An antibody Fv against a Burkholderiales 2Fe-2S ferredoxin

The starting design is an antibody Fv modelled against a 2Fe-2S ferredoxin from Burkholderiales, with its VH loops on a target helix and its VL loops reaching the neighbouring loops and C-terminus. Every structure and outcome here is computed, and none is measured in an assay.

Target: MLSRTITLHFVSADGRASTISGKIGKSLMQAAVAGGISEVVAECGGKLTCATCHVYVREPFASDAAKLSPPGAEELAMLAFTAMPRQANSRLSCQIQLTPALDGLTLELPLSQY

Starting design: VH: QVQLVQSGAEVKKPGSSVKVSCKASGYILSDYQTHWVRQAPGQGLEWMGVIVLEYGFTDYNQRFKGRVTITADESTSTAYMELSSLRSEDTAVYYCARLNEGITAFDYWGQGTLVTVSS VL: DIVMTQTPLSLSVTPGQPASISCRSSRSLGNKNGNRGLHWYLQKPGQSPQLLIYKVSNRYIGVPDRFSGSGSGTDFTLKISRVEAEDVGVYYCSQGLGLPITFGQGTKLEIK

A model of the two together, with the target as the first chain:
Amino acid sequence: MLSRTITLHFVSADGRASTISGKIGKSLMQAAVAGGISEVVAECGGKLTCATCHVYVREPFASDAAKLSPPGAEELAMLAFTAMPRQANSRLSCQIQLTPALDGLTLELPLSQY
Amino acid sequence: QVQLVQSGAEVKKPGSSVKVSCKASGYILSDYQTHWVRQAPGQGLEWMGVIVLEYGFTDYNQRFKGRVTITADESTSTAYMELSSLRSEDTAVYYCARLNEGITAFDYWGQGTLVTVSS
Amino acid sequence: DIVMTQTPLSLSVTPGQPASISCRSSRSLGNKNGNRGLHWYLQKPGQSPQLLIYKVSNRYIGVPDRFSGSGSGTDFTLKISRVEAEDVGVYYCSQGLGLPITFGQGTKLEIK
């Protein structure tokens, strides 16, 4: 039986951890919003016209290009507008499609999206 | 010192094109986003588009309906904005500006290039 | 697009008097702990715009301390405690939350 969901871990800026299920085929942003992760604001709804869905990806996924597709040029350009500093492991969660390879993906939430 | 120096003023006929240059000095062009902003006489500032040379990304204000093209040549440290199918409403001063990512604001601006479109 | 609305559009101020300019955005630009992307520019007569205040309240290098910015959410204010002759020009607020970058209409400051 194929799994239709994966496990996602979110760590808030104060260290509080949340675990949610994400549906394969949805974006990480969609899963975070559906799972009640209020730190993912998603002001533009994932249209890459804002940077309010910013997350920091933890290892091992941050450096595993076989499991996590690297950001495209548009995402990289939009990361210039994040409220908290972009880092090498910064992503816009609307640009991460959930796949079985991402089971256990762990995201750190920035202190603010504004 | 950081400086953006633009090409000189131009007078154009309706239906023609203009290409404005913006030469950057004091920094590596591909380390920063270069934006273009225009200002019609007596009017406010209007964002036209951006080039992010490091990532090969461009984006444009949709109100120009594909009439604007932004390019850059890293070897000459020069960005360009071309506006085609010129109309009298395109008479404006055209600025290039550098985005400082740390502050998310334009920290350096070119001196401006007046483009006059007369029928 | 985020619409930026400035009031007033023009001001005439006696030298040494205070001035205040309002900027309202059509969407929130930040809450109290992460105000980013609201900036103020001054365009002096015949010059390019220059950065004055970034991220709501931070004076850019070389900007006199008579300039201050405040606000959060959708409402922001630029204040000049004592207007001087060199402050003449047009003030623009701008949002840098994302693309497209948008500006207020401008507020022209004149000396009375």

Numbering runs sequentially along each chain, and residues without a VH or VL label belong to the target. In CDR-H2, VH V52, Y55 and F57 cover the helix around A73 and A77, while VH Q33 hydrogen-bonds to the A77 backbone. VH L99, VL L99 and VL I101 gather around F81, and VH E101 forms a salt bridge with R86. Further out, VL R27 meets E43, and VL R36 and L97 rest against Y114.

The first mutant is VL L99Y, in CDR-L3. Put simply, it is predicted to stick more tightly. Leucine touches M78 and F81 and makes a backbone hydrogen bond with T49. Tyrosine gives up that bond but adds A77, and VL R36 loses its bonds to the T82 and A83 backbone. The broader ring probably covers this nonpolar helix face better. This becomes the parent sequence, the best so far, on which further mutants are built.

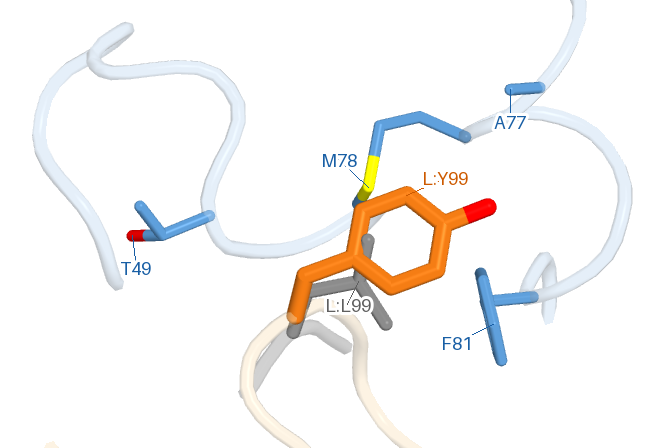
VL L99Y beside T49, A77, M78 and F81, with the old side chain gray, the new one orange and the target blue. Only one of the repeated predictions is pictured each time, with dashes for its possible hydrogen bonds; the description keeps to bonds found in a majority of the models.

For VH Q33H and E101D with VL N31P and Y99L, the computed result is a large loss of binding. The original residues engage A77, R86, Y114 and the M78/F81 patch respectively. The mutant has no reliable placement, so blame cannot be divided, and the parent sequence stays.

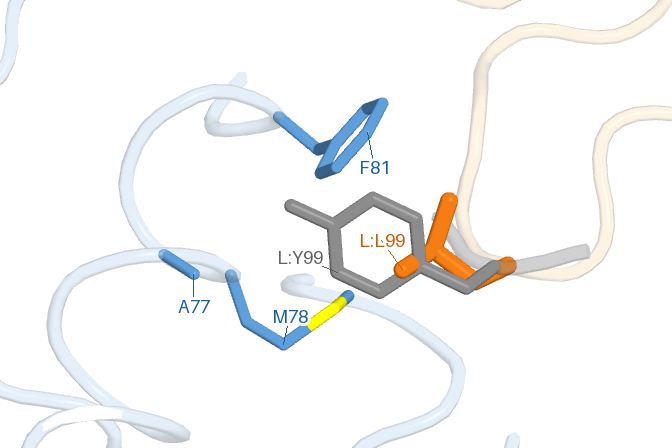
VL Y99L near A77, M78 and F81.

After VL G96N, in CDR-L3, predicted binding is reduced. Asparagine sits against F81, which glycine only grazes, and VH Q33 and VL R36 also reach that ring. These added contacts do not explain the decline, and the replacement is dropped.

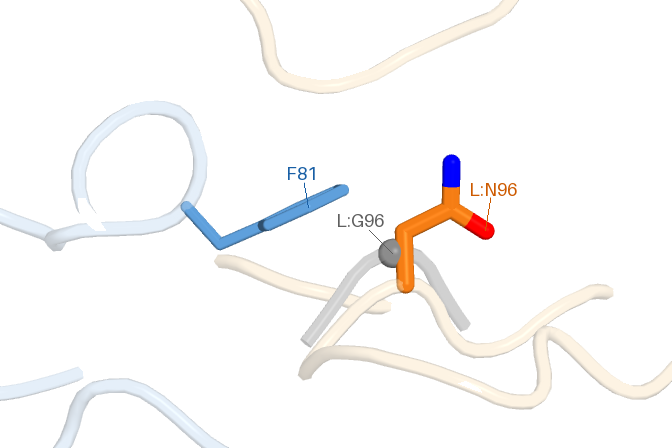
VL G96N next to F81.

The model suggests that VH E101G with VL N33S and Y99L leaves affinity far lower. The acid facing R86 and the ring on the helix both go, while VL N33 has no lasting contact to lose. No dependable complex emerges, and nothing is kept.

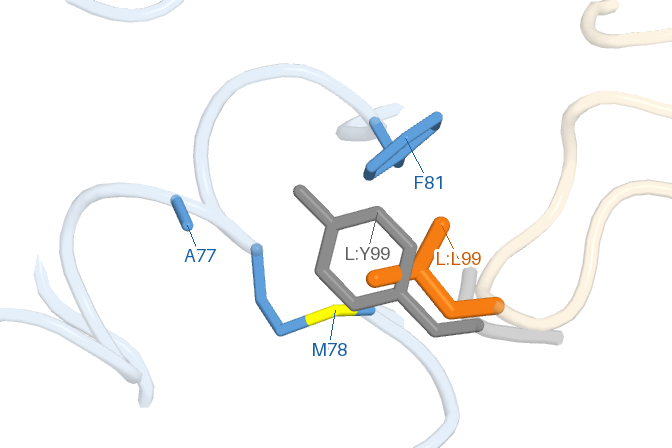
VL Y99L alongside A77, M78 and F81.

The VL G30R mutant, in CDR-L1, is expected to bind less tightly than the parent sequence. Glycine brushes Y114, whereas arginine brushes E43 without forming a salt bridge, and VL N33 picks up S112. The cause of the loss is unclear, and glycine stays.

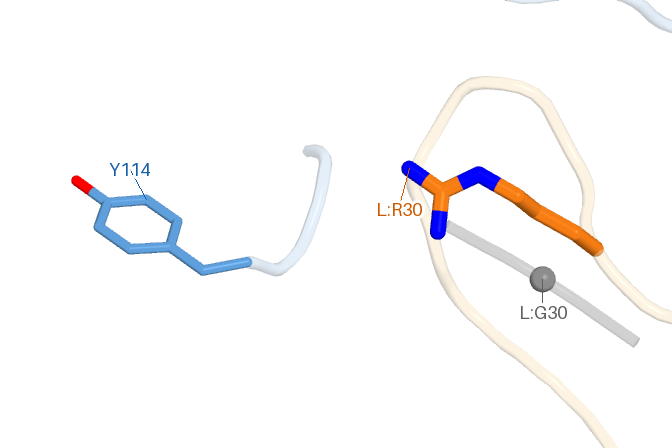
VL G30R near Y114.

Together, VL S28F, L29R and R36A make the Fv stick more tightly in the prediction. Within CDR-L1, VL F28 lies against Y114 as the shortened VL A36 largely lets go of it. VL R29 trades leucine's faint touch on Y114 for a salt bridge with E43. VL R27 and L97 gain backbone bonds to E43 and A51 respectively, though VL Y99 leaves A77. Charge pairing plausibly helps, but no replacement is isolated. All three enter the parent sequence.

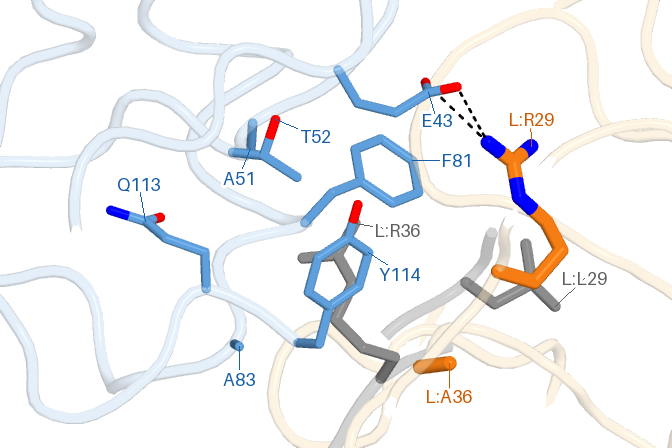
VL R36A and L29R among E43, A51, T52, F81, A83, Q113 and Y114.

With VH F57Y plus VL N35L and Y99F, the modelled result is a loss relative to that new parent. VH Y57 keeps the same helix contacts, and VL F99 holds M78 and F81 while restoring the T49 backbone bond. However, VL L35 only skims Y114, and VL R27 loses its hydrogen bond and salt bridge to E43, which may outweigh the gain. The set is discarded.

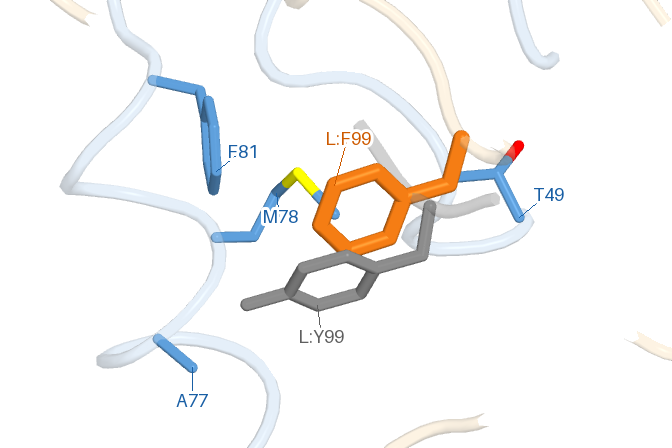
VL Y99F beside T49, A77, M78 and F81.

Predicted binding after VL G96S is about unchanged. Serine and VH Q33 both settle against F81, while VL R27 loses its bond to the E43 backbone. Serine is tolerated where asparagine is not, perhaps because it is smaller, but the parent sequence keeps glycine.

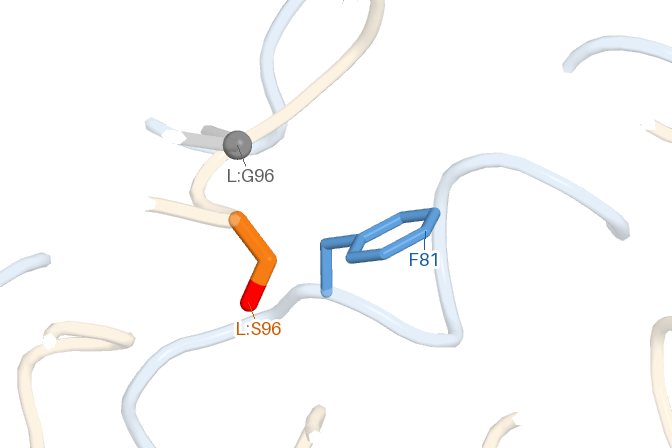
VL G96S next to F81.

The model puts affinity far lower for VH Y55I and T104P with VL G96V and Y99D. VH Y55 normally covers A73, L76 and A77, and the other three positions border F81. Removing two rings and putting a charge against a nonpolar patch could both hurt, but there is no trustworthy structure to check. None is retained.

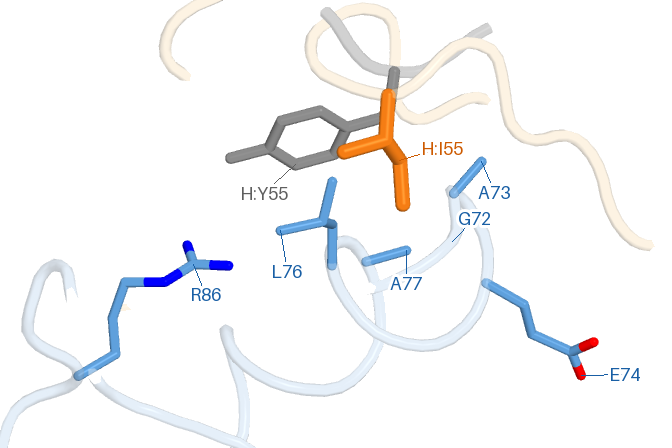
VH Y55I, overlaid on the earlier design's pose, with G72, A73, E74, L76, A77 and R86.

The mutant combining VH F57M with VL G30Y, K55I and G98F is also predicted to bind far less tightly and is set aside. It removes the ring over A73, E74 and A77, changes a lysine that grazes A83, and puts bulky rings in place of glycines near Y114 and T49. Crowding is possible, although the docking is too uncertain to tell.

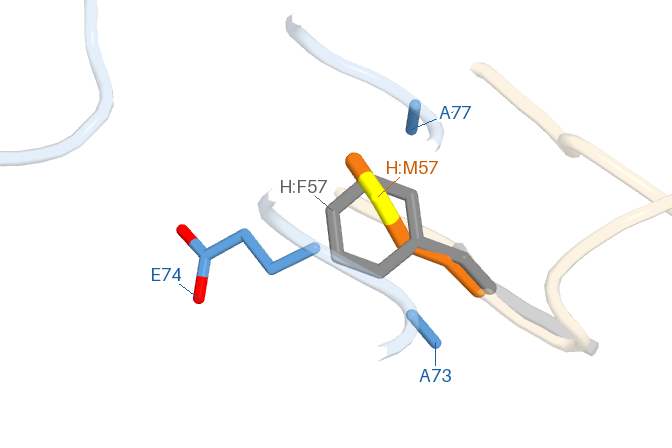
VH F57M, overlaid on the earlier design's pose, with A73, E74 and A77.

Combining VH F57Y with VL R27Y, R29N and N35V weakens the computed grip. VH Y57 again preserves its contacts, and VL Y99 regains A77. VL Y27 touches E43 but cannot pair with its charge, VL N29 disengages, and VL V35 only brushes Y114. The missing salt bridges are a likely cause, and the parent sequence stands.

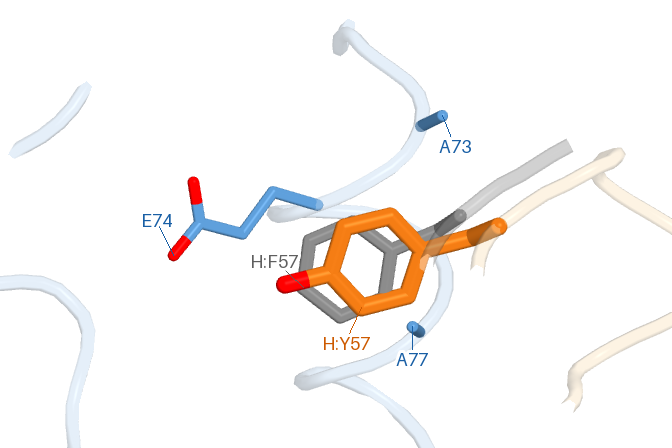
VH F57Y against A73, E74 and A77.

For VH E101G and T104D with VL R29L and Y99L, the predicted result is a steep loss. These remove charged partners of R86 and E43, put an acid beside F81 and shrink the side chain on M78. The model cannot place this mutant with confidence, and it is dropped.

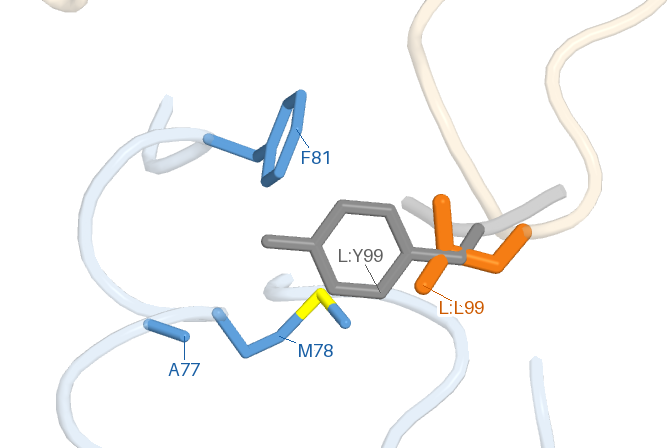
VL Y99L, overlaid on the earlier design's pose, with A77, M78 and F81.

After VH I28T with VL F28P, G96S and P100K, predicted binding is improved. Neither VH 28 nor VL 100 holds the target before or after, and VL P28 has only a light touch on Y114 and E43. VL S96 and VH Q33 meet F81, and VL R27 lies closer against E43. Meanwhile, VH V52 leaves A77 and VH D59 approaches the like-charged E74. Since VL G96S alone was neutral, the gain presumably needs the other replacements, though the contacts do not show how. All four join the parent sequence.

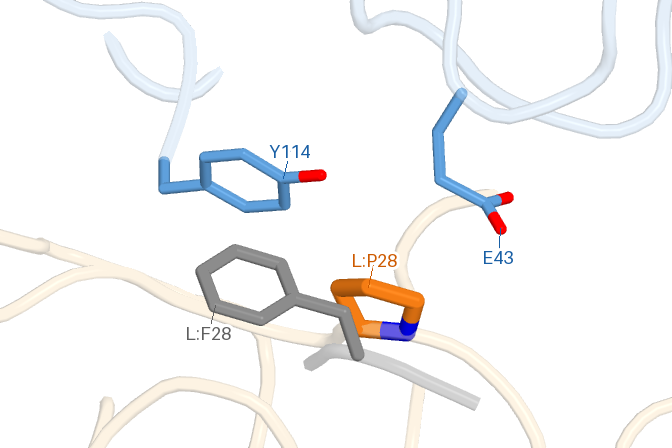
VL F28P near E43 and Y114.

The model suggests that VH E101M with VL G30M and G98W leaves affinity much lower. VH M101 keeps A80 but cannot pair with R86, and VL M30 merely grazes Y114. VL W98 presses on T49 and M78, while VL R29 loses its E43 salt bridge and VL L97 its A51 bond. The new packing apparently cannot repay the polar losses, and none is kept.

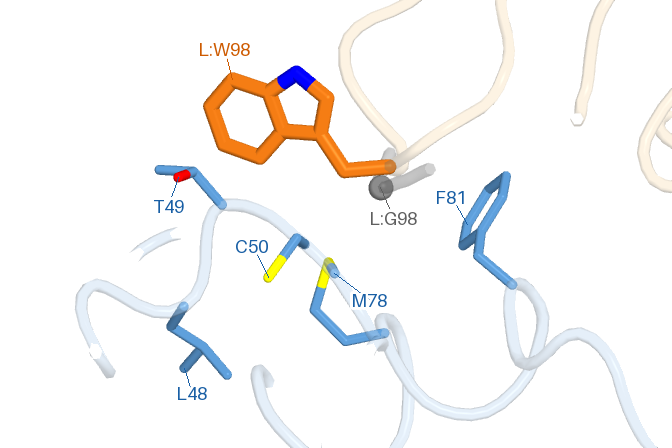
VL G98W among L48, T49, C50, M78 and F81.

The mutant with VH L99N plus VL G34N and A36P is expected to bind far more weakly and is not carried on. A polar amide replaces the leucine on F81, and two small residues at the edge of Y114 change in ways that could restrict CDR-L1. Without a credible complex, both explanations remain guesses.

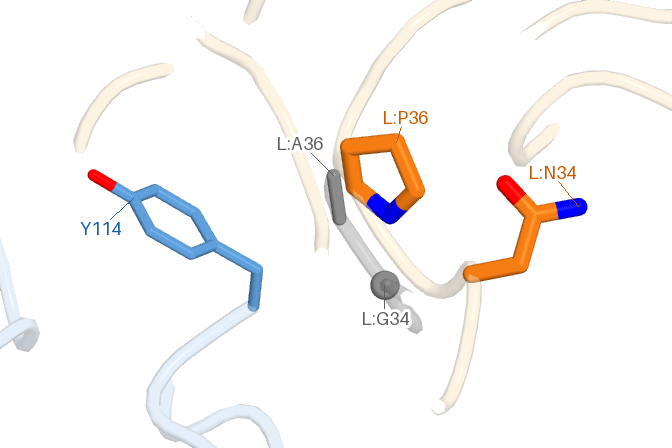
VL G34N and A36P near Y114.

In the prediction, VH Q33Y and T104L with VL K55V make the Fv stick much less tightly. VH Y33 keeps the A77 backbone bond and spreads over A77, A80 and F81. VH L104 still touches F81, and VL V55 loses the faint contact with A83. Yet VH E101, itself unchanged, loses its salt bridge to R86, perhaps displaced by the added bulk. The parent sequence stays.

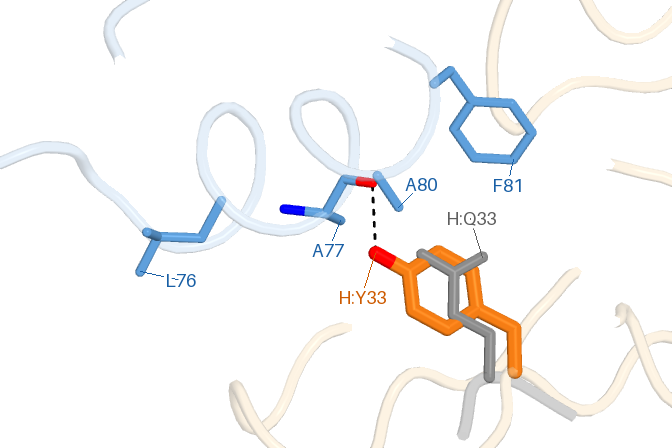
VH Q33Y against L76, A77, A80 and F81.

For VH E101G with VL P28S, R29L and Y99L, the computed result is a large loss. VL S28 stays peripheral, and VL L99 covers the helix but lacks the hydrogen bond that tyrosine makes to E74 in this parent. The salt bridges to R86 and E43 vanish, as does the A51 backbone bond, which together probably explains the drop. The mutant is discarded.

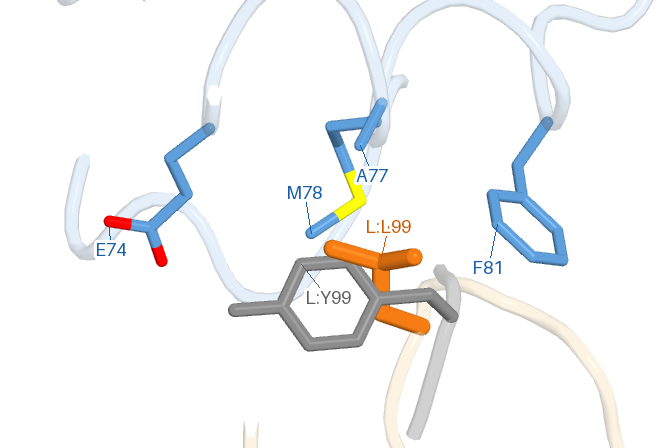
VL Y99L beside E74, A77, M78 and F81.

The best design overall therefore carries VH I28T and VL S28P, L29R, R36A, G96S, L99Y and P100K. It is predicted to bind far better than the start, through a confidently modelled interface.

Final design: VH: QVQLVQSGAEVKKPGSSVKVSCKASGYTLSDYQTHWVRQAPGQGLEWMGVIVLEYGFTDYNQRFKGRVTITADESTSTAYMELSSLRSEDTAVYYCARLNEGITAFDYWGQGTLVTVSS VL: DIVMTQTPLSLSVTPGQPASISCRSSRPRGNKNGNAGLHWYLQKPGQSPQLLIYKVSNRYIGVPDRFSGSGSGTDFTLKISRVEAEDVGVYYCSQSLGYKITFGQGTKLEIK

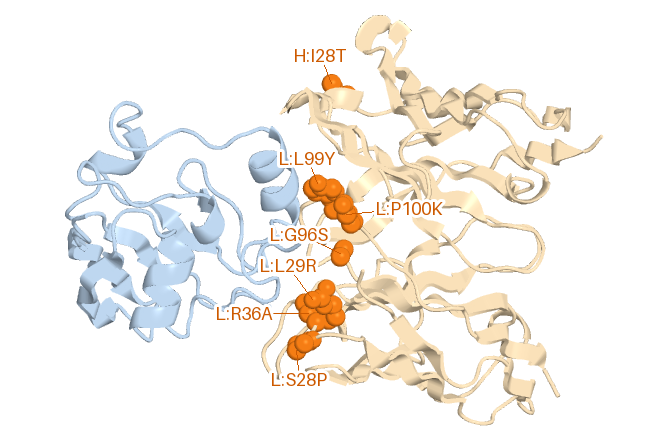
The whole final complex, with the target pale blue, the binder pale orange and side chains that differ from the start as orange spheres.

For this target, the predictions favor nonpolar cover on the helix, with charge pairs on either side. VH Y55 and F57 supply rings around A73, and VH Q33 bonds to the A77 backbone. VH L99, VH T104 and a small VL S96 surround F81. Tyrosine at VL 99, the only replacement shown to help by itself, spans E74, M78 and F81. The flanks call for glutamate at VH 101 facing R86 and arginines at VL 27 and 29 facing E43, while VL N31, N35 and L97 hold Y114.

The predictions argue against removing those charges, although that evidence comes entirely from combined replacements. They also disfavor asparagine at VL 96, arginine at VL 30 and, less certainly, large rings at VL 98 or VH 33. Extra packing does not appear worth having when it costs a salt bridge.